# A minibinder on a FAS1-like dehydratase domain: replacements across the interface

## The covered surface

The surface covered by the binder was built around one long target strand, whose exposed backbone could pair with a strand from a partner. On one side lay helical residues with aromatic side chains, and on the other a greasy patch from neighboring strands, edged by lysines and an asparagine. The target was a FAS1-like dehydratase domain-containing protein from Alcaligenaceae, and the binder was a 67-residue minibinder. All structures and outcomes here were computed from models and their interface scores; none was measured in an experiment.

Target sequence: MPESGLIGKDLGSHQVPVSLFQVQFYAKVTGQTERLFFDEVYAKAQGYPSVVVPVGLLFGLEMNREDPYAWFTEVGLDAGKTLHASQEFICHGQCFAGDVLTFTSRVADVYTKKNGTLYFLDRHTRVENQDGKPVADLISVFVENRKS

Starting design: MSATDRQILAAAAEVDRQYPGKLFRAKITALPLDLLAAGEGPIDEFFAAVRNGDFPPPRVEVDEDVR

In the starting model, the binder's strand and its flanking loops (Phe24 to Leu31) paired with target residues Ala85 to Cys91. Helix 1 of the binder lay against target Phe59, Val55 and Thr30, while helix 3 placed Phe47 among target Leu83, Leu118 and Val143. This design was the first running best. Each round tested one or two replacements on the running best of the moment.

## The loop before the strand, the tail and helix 1

The first round combined L23M, in the loop before the binder's strand, with A38V, in the short loop before helix 3. Together they probably made no difference to binding, and the starting design stayed the running best. Leu23 had packed on target Cys91, His92, Gly93 and Gln94; Met23 kept all but His92. Residue 38 had no steady target contact before or after. Methionine is also greasy and of similar size, which may be why the exchange was tolerated.

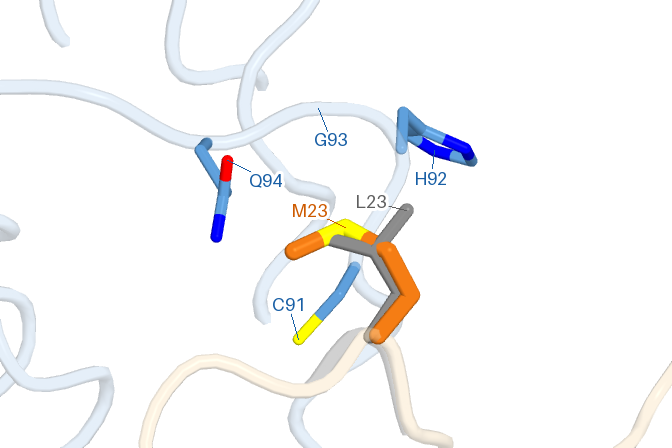
L23M, with the old side chain in gray, the new one in orange and target residues Cys91, His92, Gly93 and Gln94 in blue. Here and below, any dashes link polar atoms that lie close in one sampled model; only those that persist from model to model count as bonds in the text.

The next round tested D65R in the binder's C-terminal tail. Upon D65R, the complex with the target was predicted to form about as readily, so the running best did not change. Asp65 had touched nothing steadily, whereas the Arg65 side chain hydrogen-bonded to the backbone of target Cys91 and to His92. These new polar contacts perhaps added little because they lay at the edge, where water can compete.

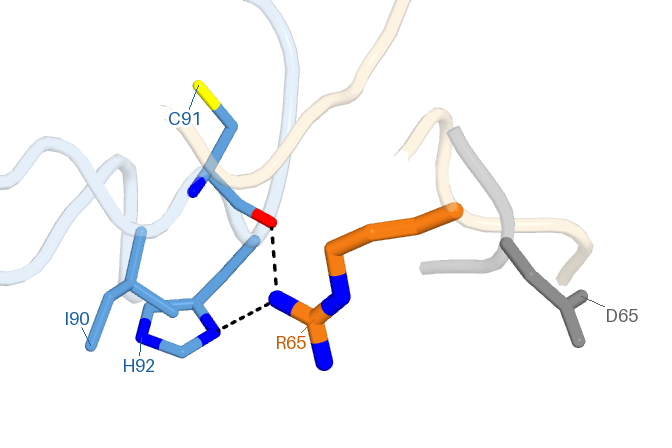
D65R beside target residues Ile90, Cys91 and His92.

D16M followed, in helix 1. The binder carrying it was predicted to underperform the running best, and Asp16 was kept. The Asp16 side chain had hydrogen-bonded to the backbone of target Val55 and Gly56 while packing on Pro54 and Val55. Met16 packed on those three residues and on Tyr26, but its side chain could not replace the hydrogen bonds. That loss of polar pairing probably outweighed the extra greasy contact.

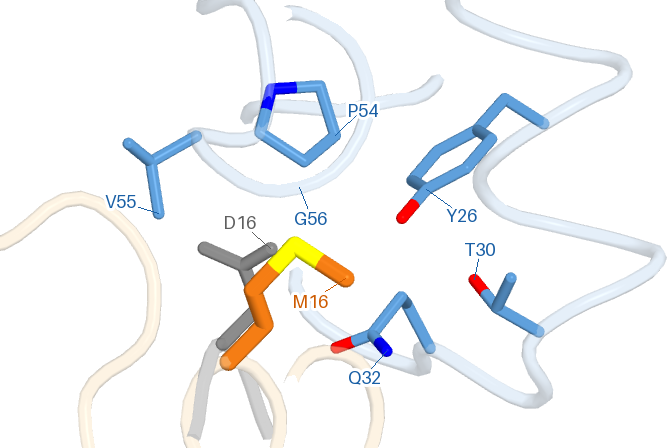
D16M near target residues Tyr26, Thr30, Gln32, Pro54, Val55 and Gly56.

## The turn after the strand and the start of helix 1

This round changed two neighbors in the turn after the binder's strand, A30L and L31F. The pair was predicted to improve binding, and both were carried forward in a new running best. Residue 30 kept its backbone pairing with target Ala85, as did residue 31. Leu31 had packed on target Leu83 and Ala85; Phe31 packed on Ala85, Leu118, Phe120 and Val143. Binder Leu33 gave up its contacts with Ala85 and Phe120. The broader aromatic ring plausibly suited this greasy patch, but the two replacements came together, so their shares cannot be separated.

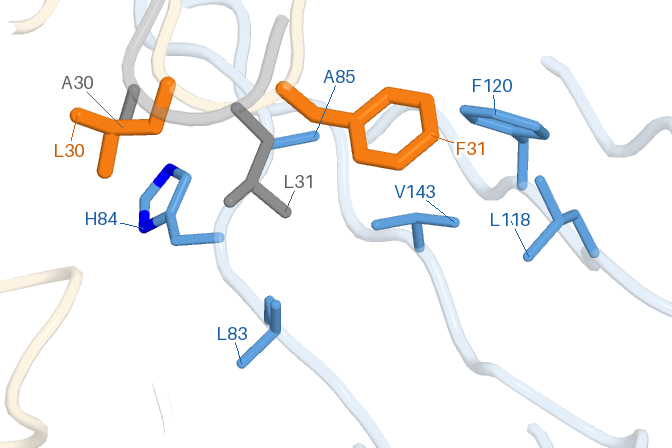
A30L and L31F near target residues Leu83, His84, Ala85, Leu118, Phe120 and Val143.

T4Q, near the start of helix 1, was made on that design. Upon T4Q, the complex was predicted to form more readily, and Gln4 joined the running best. Its direct contacts matched those of Thr4: packing on target Leu83 and His84, and a side-chain hydrogen bond to the backbone of His84. Elsewhere, Leu30 now packed on target Ala85 and Ser86, while Asp5 lost its hydrogen bond to His84 and Leu9 its contact with Tyr26. Glutamine is longer yet still polar, which may help it here, though the local contacts alone do not explain the predicted gain.

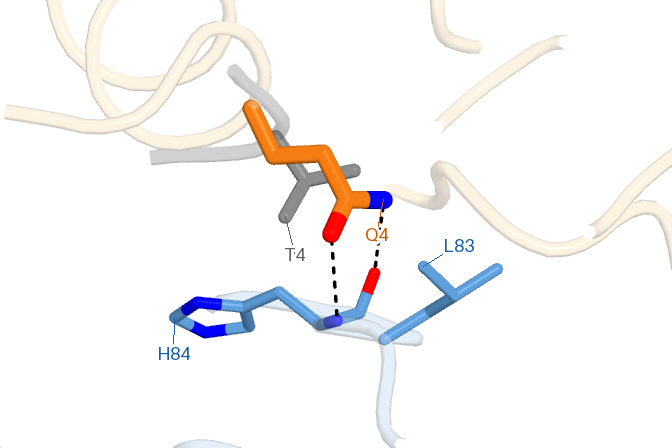
T4Q beside target residues Leu83 and His84.

## The tail, helix 3 and Phe24

D65R was then tried again, now on the updated running best. This time the binder carrying it was predicted to underperform that design, which kept Asp65. The Arg65 side chain again hydrogen-bonded to the backbone of target Cys91, but not to His92. Meanwhile, Gln4 lost its hydrogen bond to the backbone of His84, and Phe31 its backbone pairing with Ala85. One bond at the edge probably did not repay those two, although the contacts do not show why they were lost.

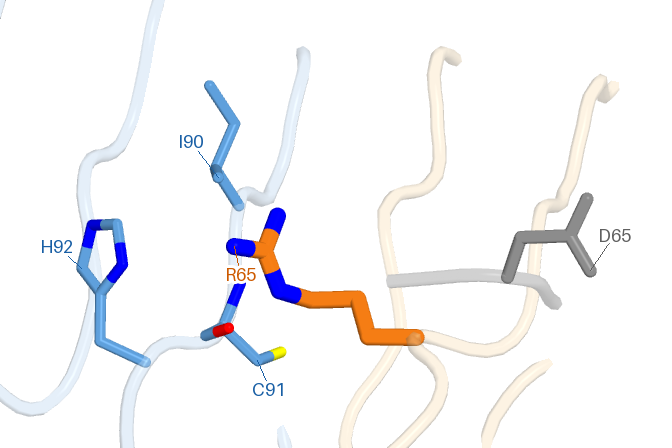
D65R near target residues Ile90, Cys91 and His92, with the old binder laid onto the new pose.

The following round joined I43V, in helix 3, to D65R. The pair probably impaired binding, and neither was kept. Ile43 had packed on target Lys114 and Leu118; Val43 met Lys114, Thr117 and Asn145 instead. Arg65 only grazed Ile90 and Cys91, without a hydrogen bond. Less greasy contact with Leu118, from Phe31 as well as residue 43, may have contributed, but this round could not apportion the effect.

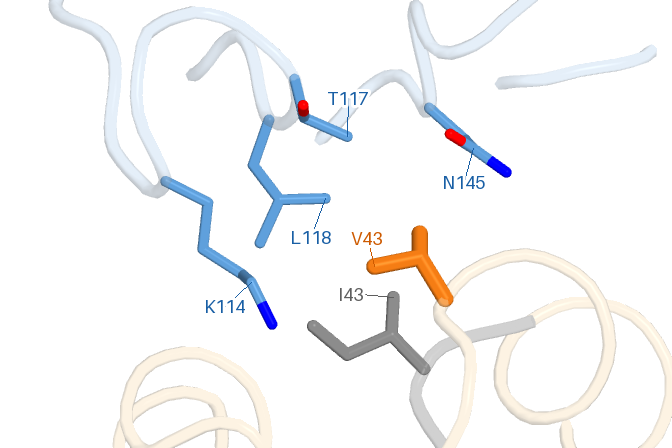
I43V near target residues Lys114, Thr117, Leu118 and Asn145.

Next, F24V, just before the binder's strand, was paired with I43V. Upon these replacements, the complex was predicted to form less readily, and the running best stood. Val24 preserved the backbone pairing with target Cys91 but lost the packing of Phe24 on Val55 and Cys91. Val43 touched Lys114, Thr117, Leu118 and Asn145. The smaller side chain at position 24 probably left target Val55 less well covered, though the effect belonged to the pair.

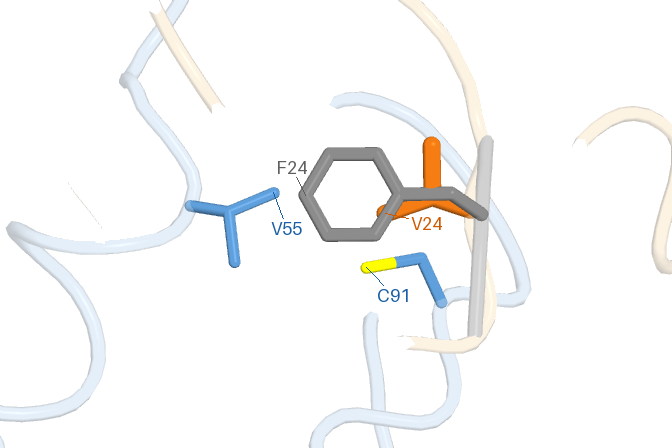
F24V beside target residues Val55 and Cys91.

F24V was also tested with S2T, at the binder's N-terminus. That binder was predicted to underperform the running best, so Ser2 and Phe24 remained. Residue 2 made only a faint contact with target Tyr69 in either form. Val24 again kept its backbone pairing with Cys91 and lost its side-chain packing. The missing aromatic bulk is the likelier cause, but F24V was not tested alone.

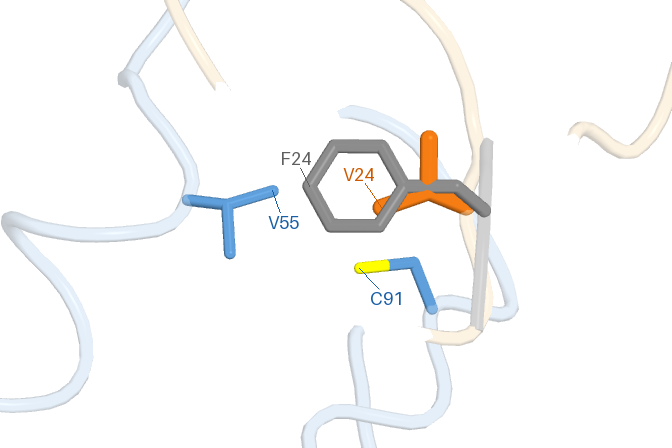
F24V near target residues Val55 and Cys91.

I43V then stood by itself. It probably impaired binding, and Ile43 was retained. Val43 packed on target Lys114, Thr117, Leu118 and Asn145, more residues than Ile43 had reached, so its own contacts do not explain the result. Changes nearby offer a hint: Phe31 lost its backbone pairing with Ala85 and its packing on Leu118. Valine's smaller bulk may have supported this region less well.

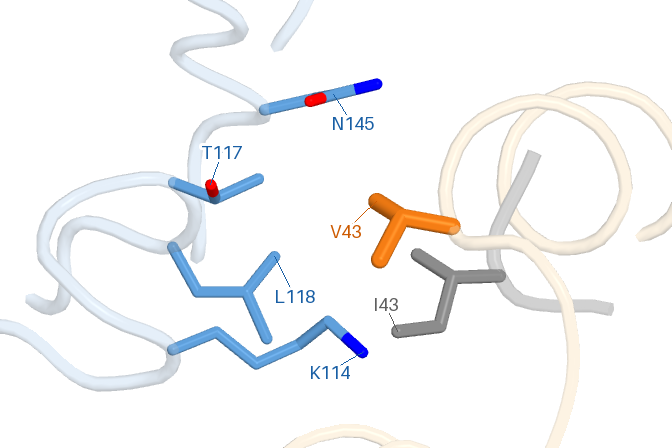
I43V among target residues Lys114, Thr117, Leu118 and Asn145.

## Helix 2, the strand and the turn

A37D lay at the end of helix 2. Upon A37D, the complex was predicted to form about as readily, leaving the running best unchanged. Both side chains came only marginally near target Lys114. Opposite charges attract, but the model showed no salt bridge, which fits the lack of a clear effect.

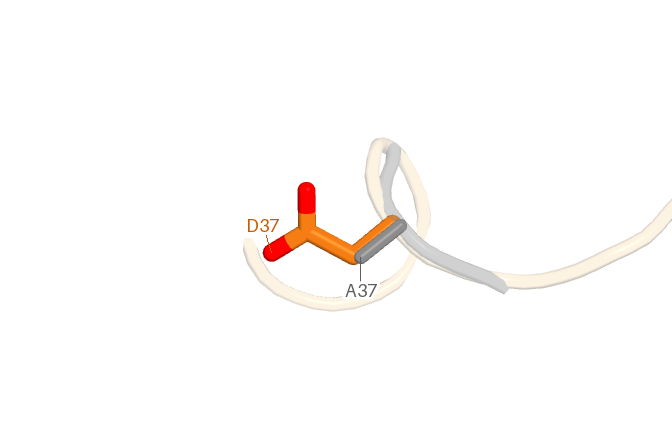
A37D, with no target residue close enough to be drawn.

I28L sat in the middle of the binder's strand. The binder carrying it was predicted to match the running best, and Ile28 stayed in place. Either residue paired through its backbone with target Gln87 and packed on Phe89. The two side chains are equally greasy and similar in size, consistent with this result.

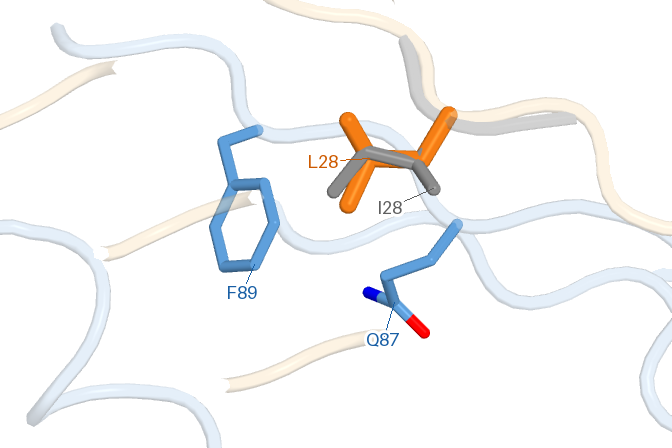
I28L beside target residues Gln87 and Phe89.

L30V returned to the turn after the strand. It probably impaired binding, so Leu30 was kept. Val30 maintained the backbone pairing with target Ala85 but lost the side-chain packing on Ala85 and Ser86. Gln4 also lost its hydrogen bond to the backbone of His84, and binder Leu36 its backbone hydrogen bond to Lys114. Valine's shorter side chain probably reached the target less well.

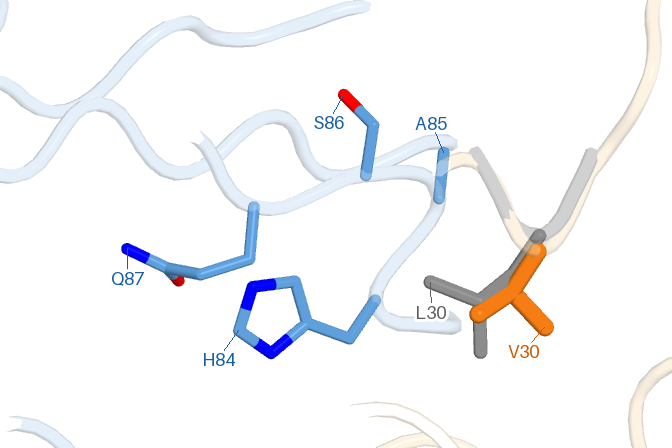
L30V near target residues His84, Ala85, Ser86 and Gln87.

## The end of helix 1, the next loop and helix 3

R17H altered the end of helix 1. Upon R17H, the complex was predicted to form less readily, and Arg17 was retained. The Arg17 side chain had hydrogen-bonded to the backbone of target Thr30 and packed on Gln32. His17 kept only the backbone hydrogen bond to Gln32. Farther away, binder Glu40 lost its salt bridge with target Lys147. Histidine is shorter than arginine, a plausible reason for the lost local contacts.

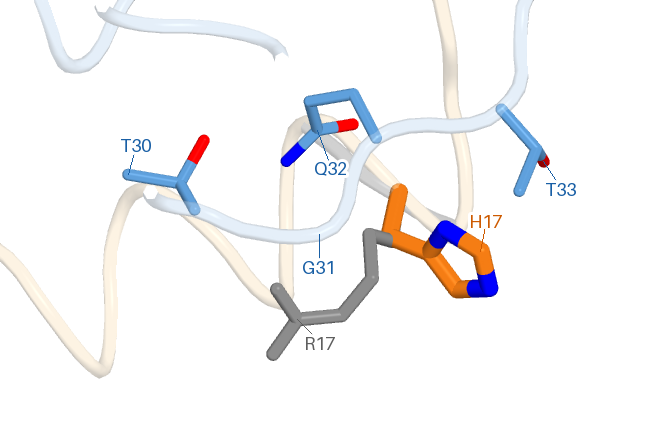
R17H near target residues Thr30, Gly31, Gln32 and Thr33.

Another round combined G21L, in the loop after helix 1, with R25N, at the start of the strand. The binder carrying both was predicted to underperform the running best, and neither was adopted. Leu21 packed on target Glu34, Leu36 and Val52, but the backbone hydrogen bond from Gly21 to Gln94 was gone. Asn25 still packed on Ile90 while losing the salt bridge and packing with Glu88. Removing a positive charge opposite Glu88 was probably costly, though the pair leaves each share unknown.

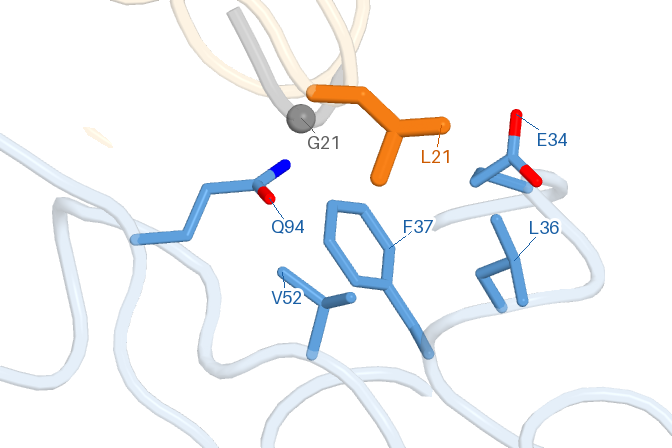
G21L near target residues Glu34, Leu36, Phe37, Val52 and Gln94.

F47R put a charge into the center of helix 3's contact surface. It probably impaired binding severely, and Phe47 remained. Phe47 had packed on target Lys81, Leu83, Leu118, Val143, Glu144 and Asn145. Arg47 kept only Lys81 and Leu83 from that set, adding side-chain hydrogen bonds to the backbone of Gly80 and Thr82. Those bonds probably could not offset the lost aromatic packing and the cost of placing a charge beside a greasy patch.

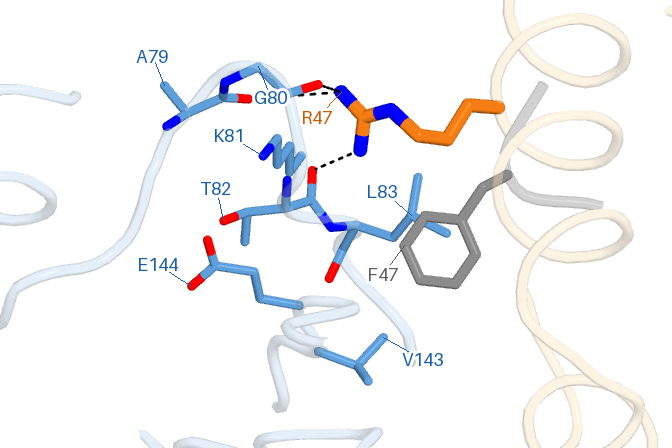
F47R near target residues Ala79, Gly80, Lys81, Thr82, Leu83, Val143 and Glu144.

A further round paired A37D with D65R. Upon both replacements, the complex was predicted to form about as readily, and the running best was unchanged. Asp37 still only skimmed Lys114, while the Arg65 side chain hydrogen-bonded to the backbone of Cys91. D65R alone had fared worse on this same background, and the contacts do not explain why the pair did not.

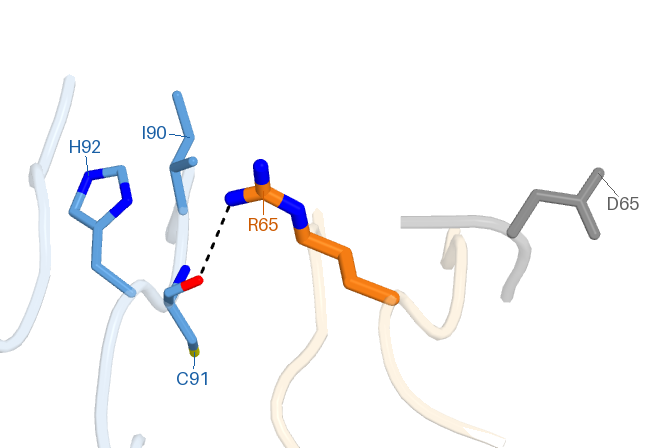
D65R near target residues Ile90, Cys91 and His92, with the old binder laid onto the new pose.

The overall best design therefore carried T4Q, A30L and L31F, and was predicted to bind better than the starting design.

Final design: MSAQDRQILAAAAEVDRQYPGKLFRAKITLFPLDLLAAGEGPIDEFFAAVRNGDFPPPRVEVDEDVR

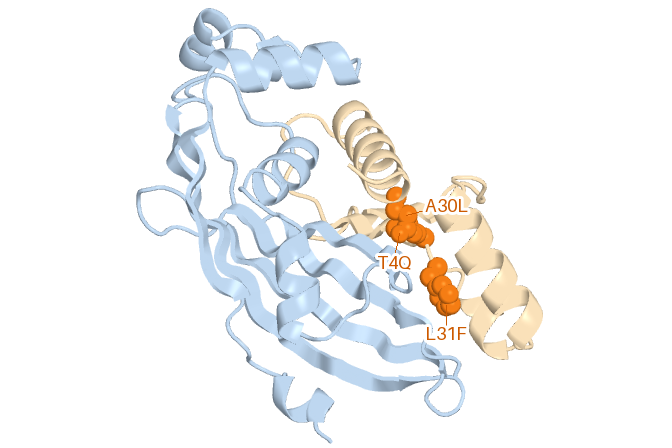
The whole final complex, with the target in pale blue, the binder in pale orange and the side chains that differ from the start as orange spheres.

## What this target wants from a binder

The predictions favor a strand that pairs with target Ala85 to Cys91, held in place by side chains on both sides. Large greasy residues suit the patch around Leu83, Leu118 and Val143. Phe47 is the clearest case, and arginine there should be avoided. Phe31 appears to serve the same patch, although it arrived together with Leu30. At position 30, leucine is favored over valine, and at position 43, isoleucine over valine. Phe24 probably matters for covering Val55, but F24V was tested only alongside other replacements.

Helix 1 seems to want polar side chains that reach the target's backbone: Asp16 at Val55 and Gly56, Arg17 at Thr30, and Gln4 at His84. Greasy Met16 and shorter His17 were both predicted to be worse. Keeping Gly21 and Arg25, which faces Glu88, is also favored, though their separate contributions remain unresolved.

Some positions looked permissive. Leucine served as well as isoleucine at position 28, aspartate was neutral at position 37, and L23M with A38V changed little. Arginine at position 65 brought no predicted gain in any round, and a predicted loss when made alone on the later running best, so an added hydrogen bond at the edge is a poor reason to disturb the core contacts.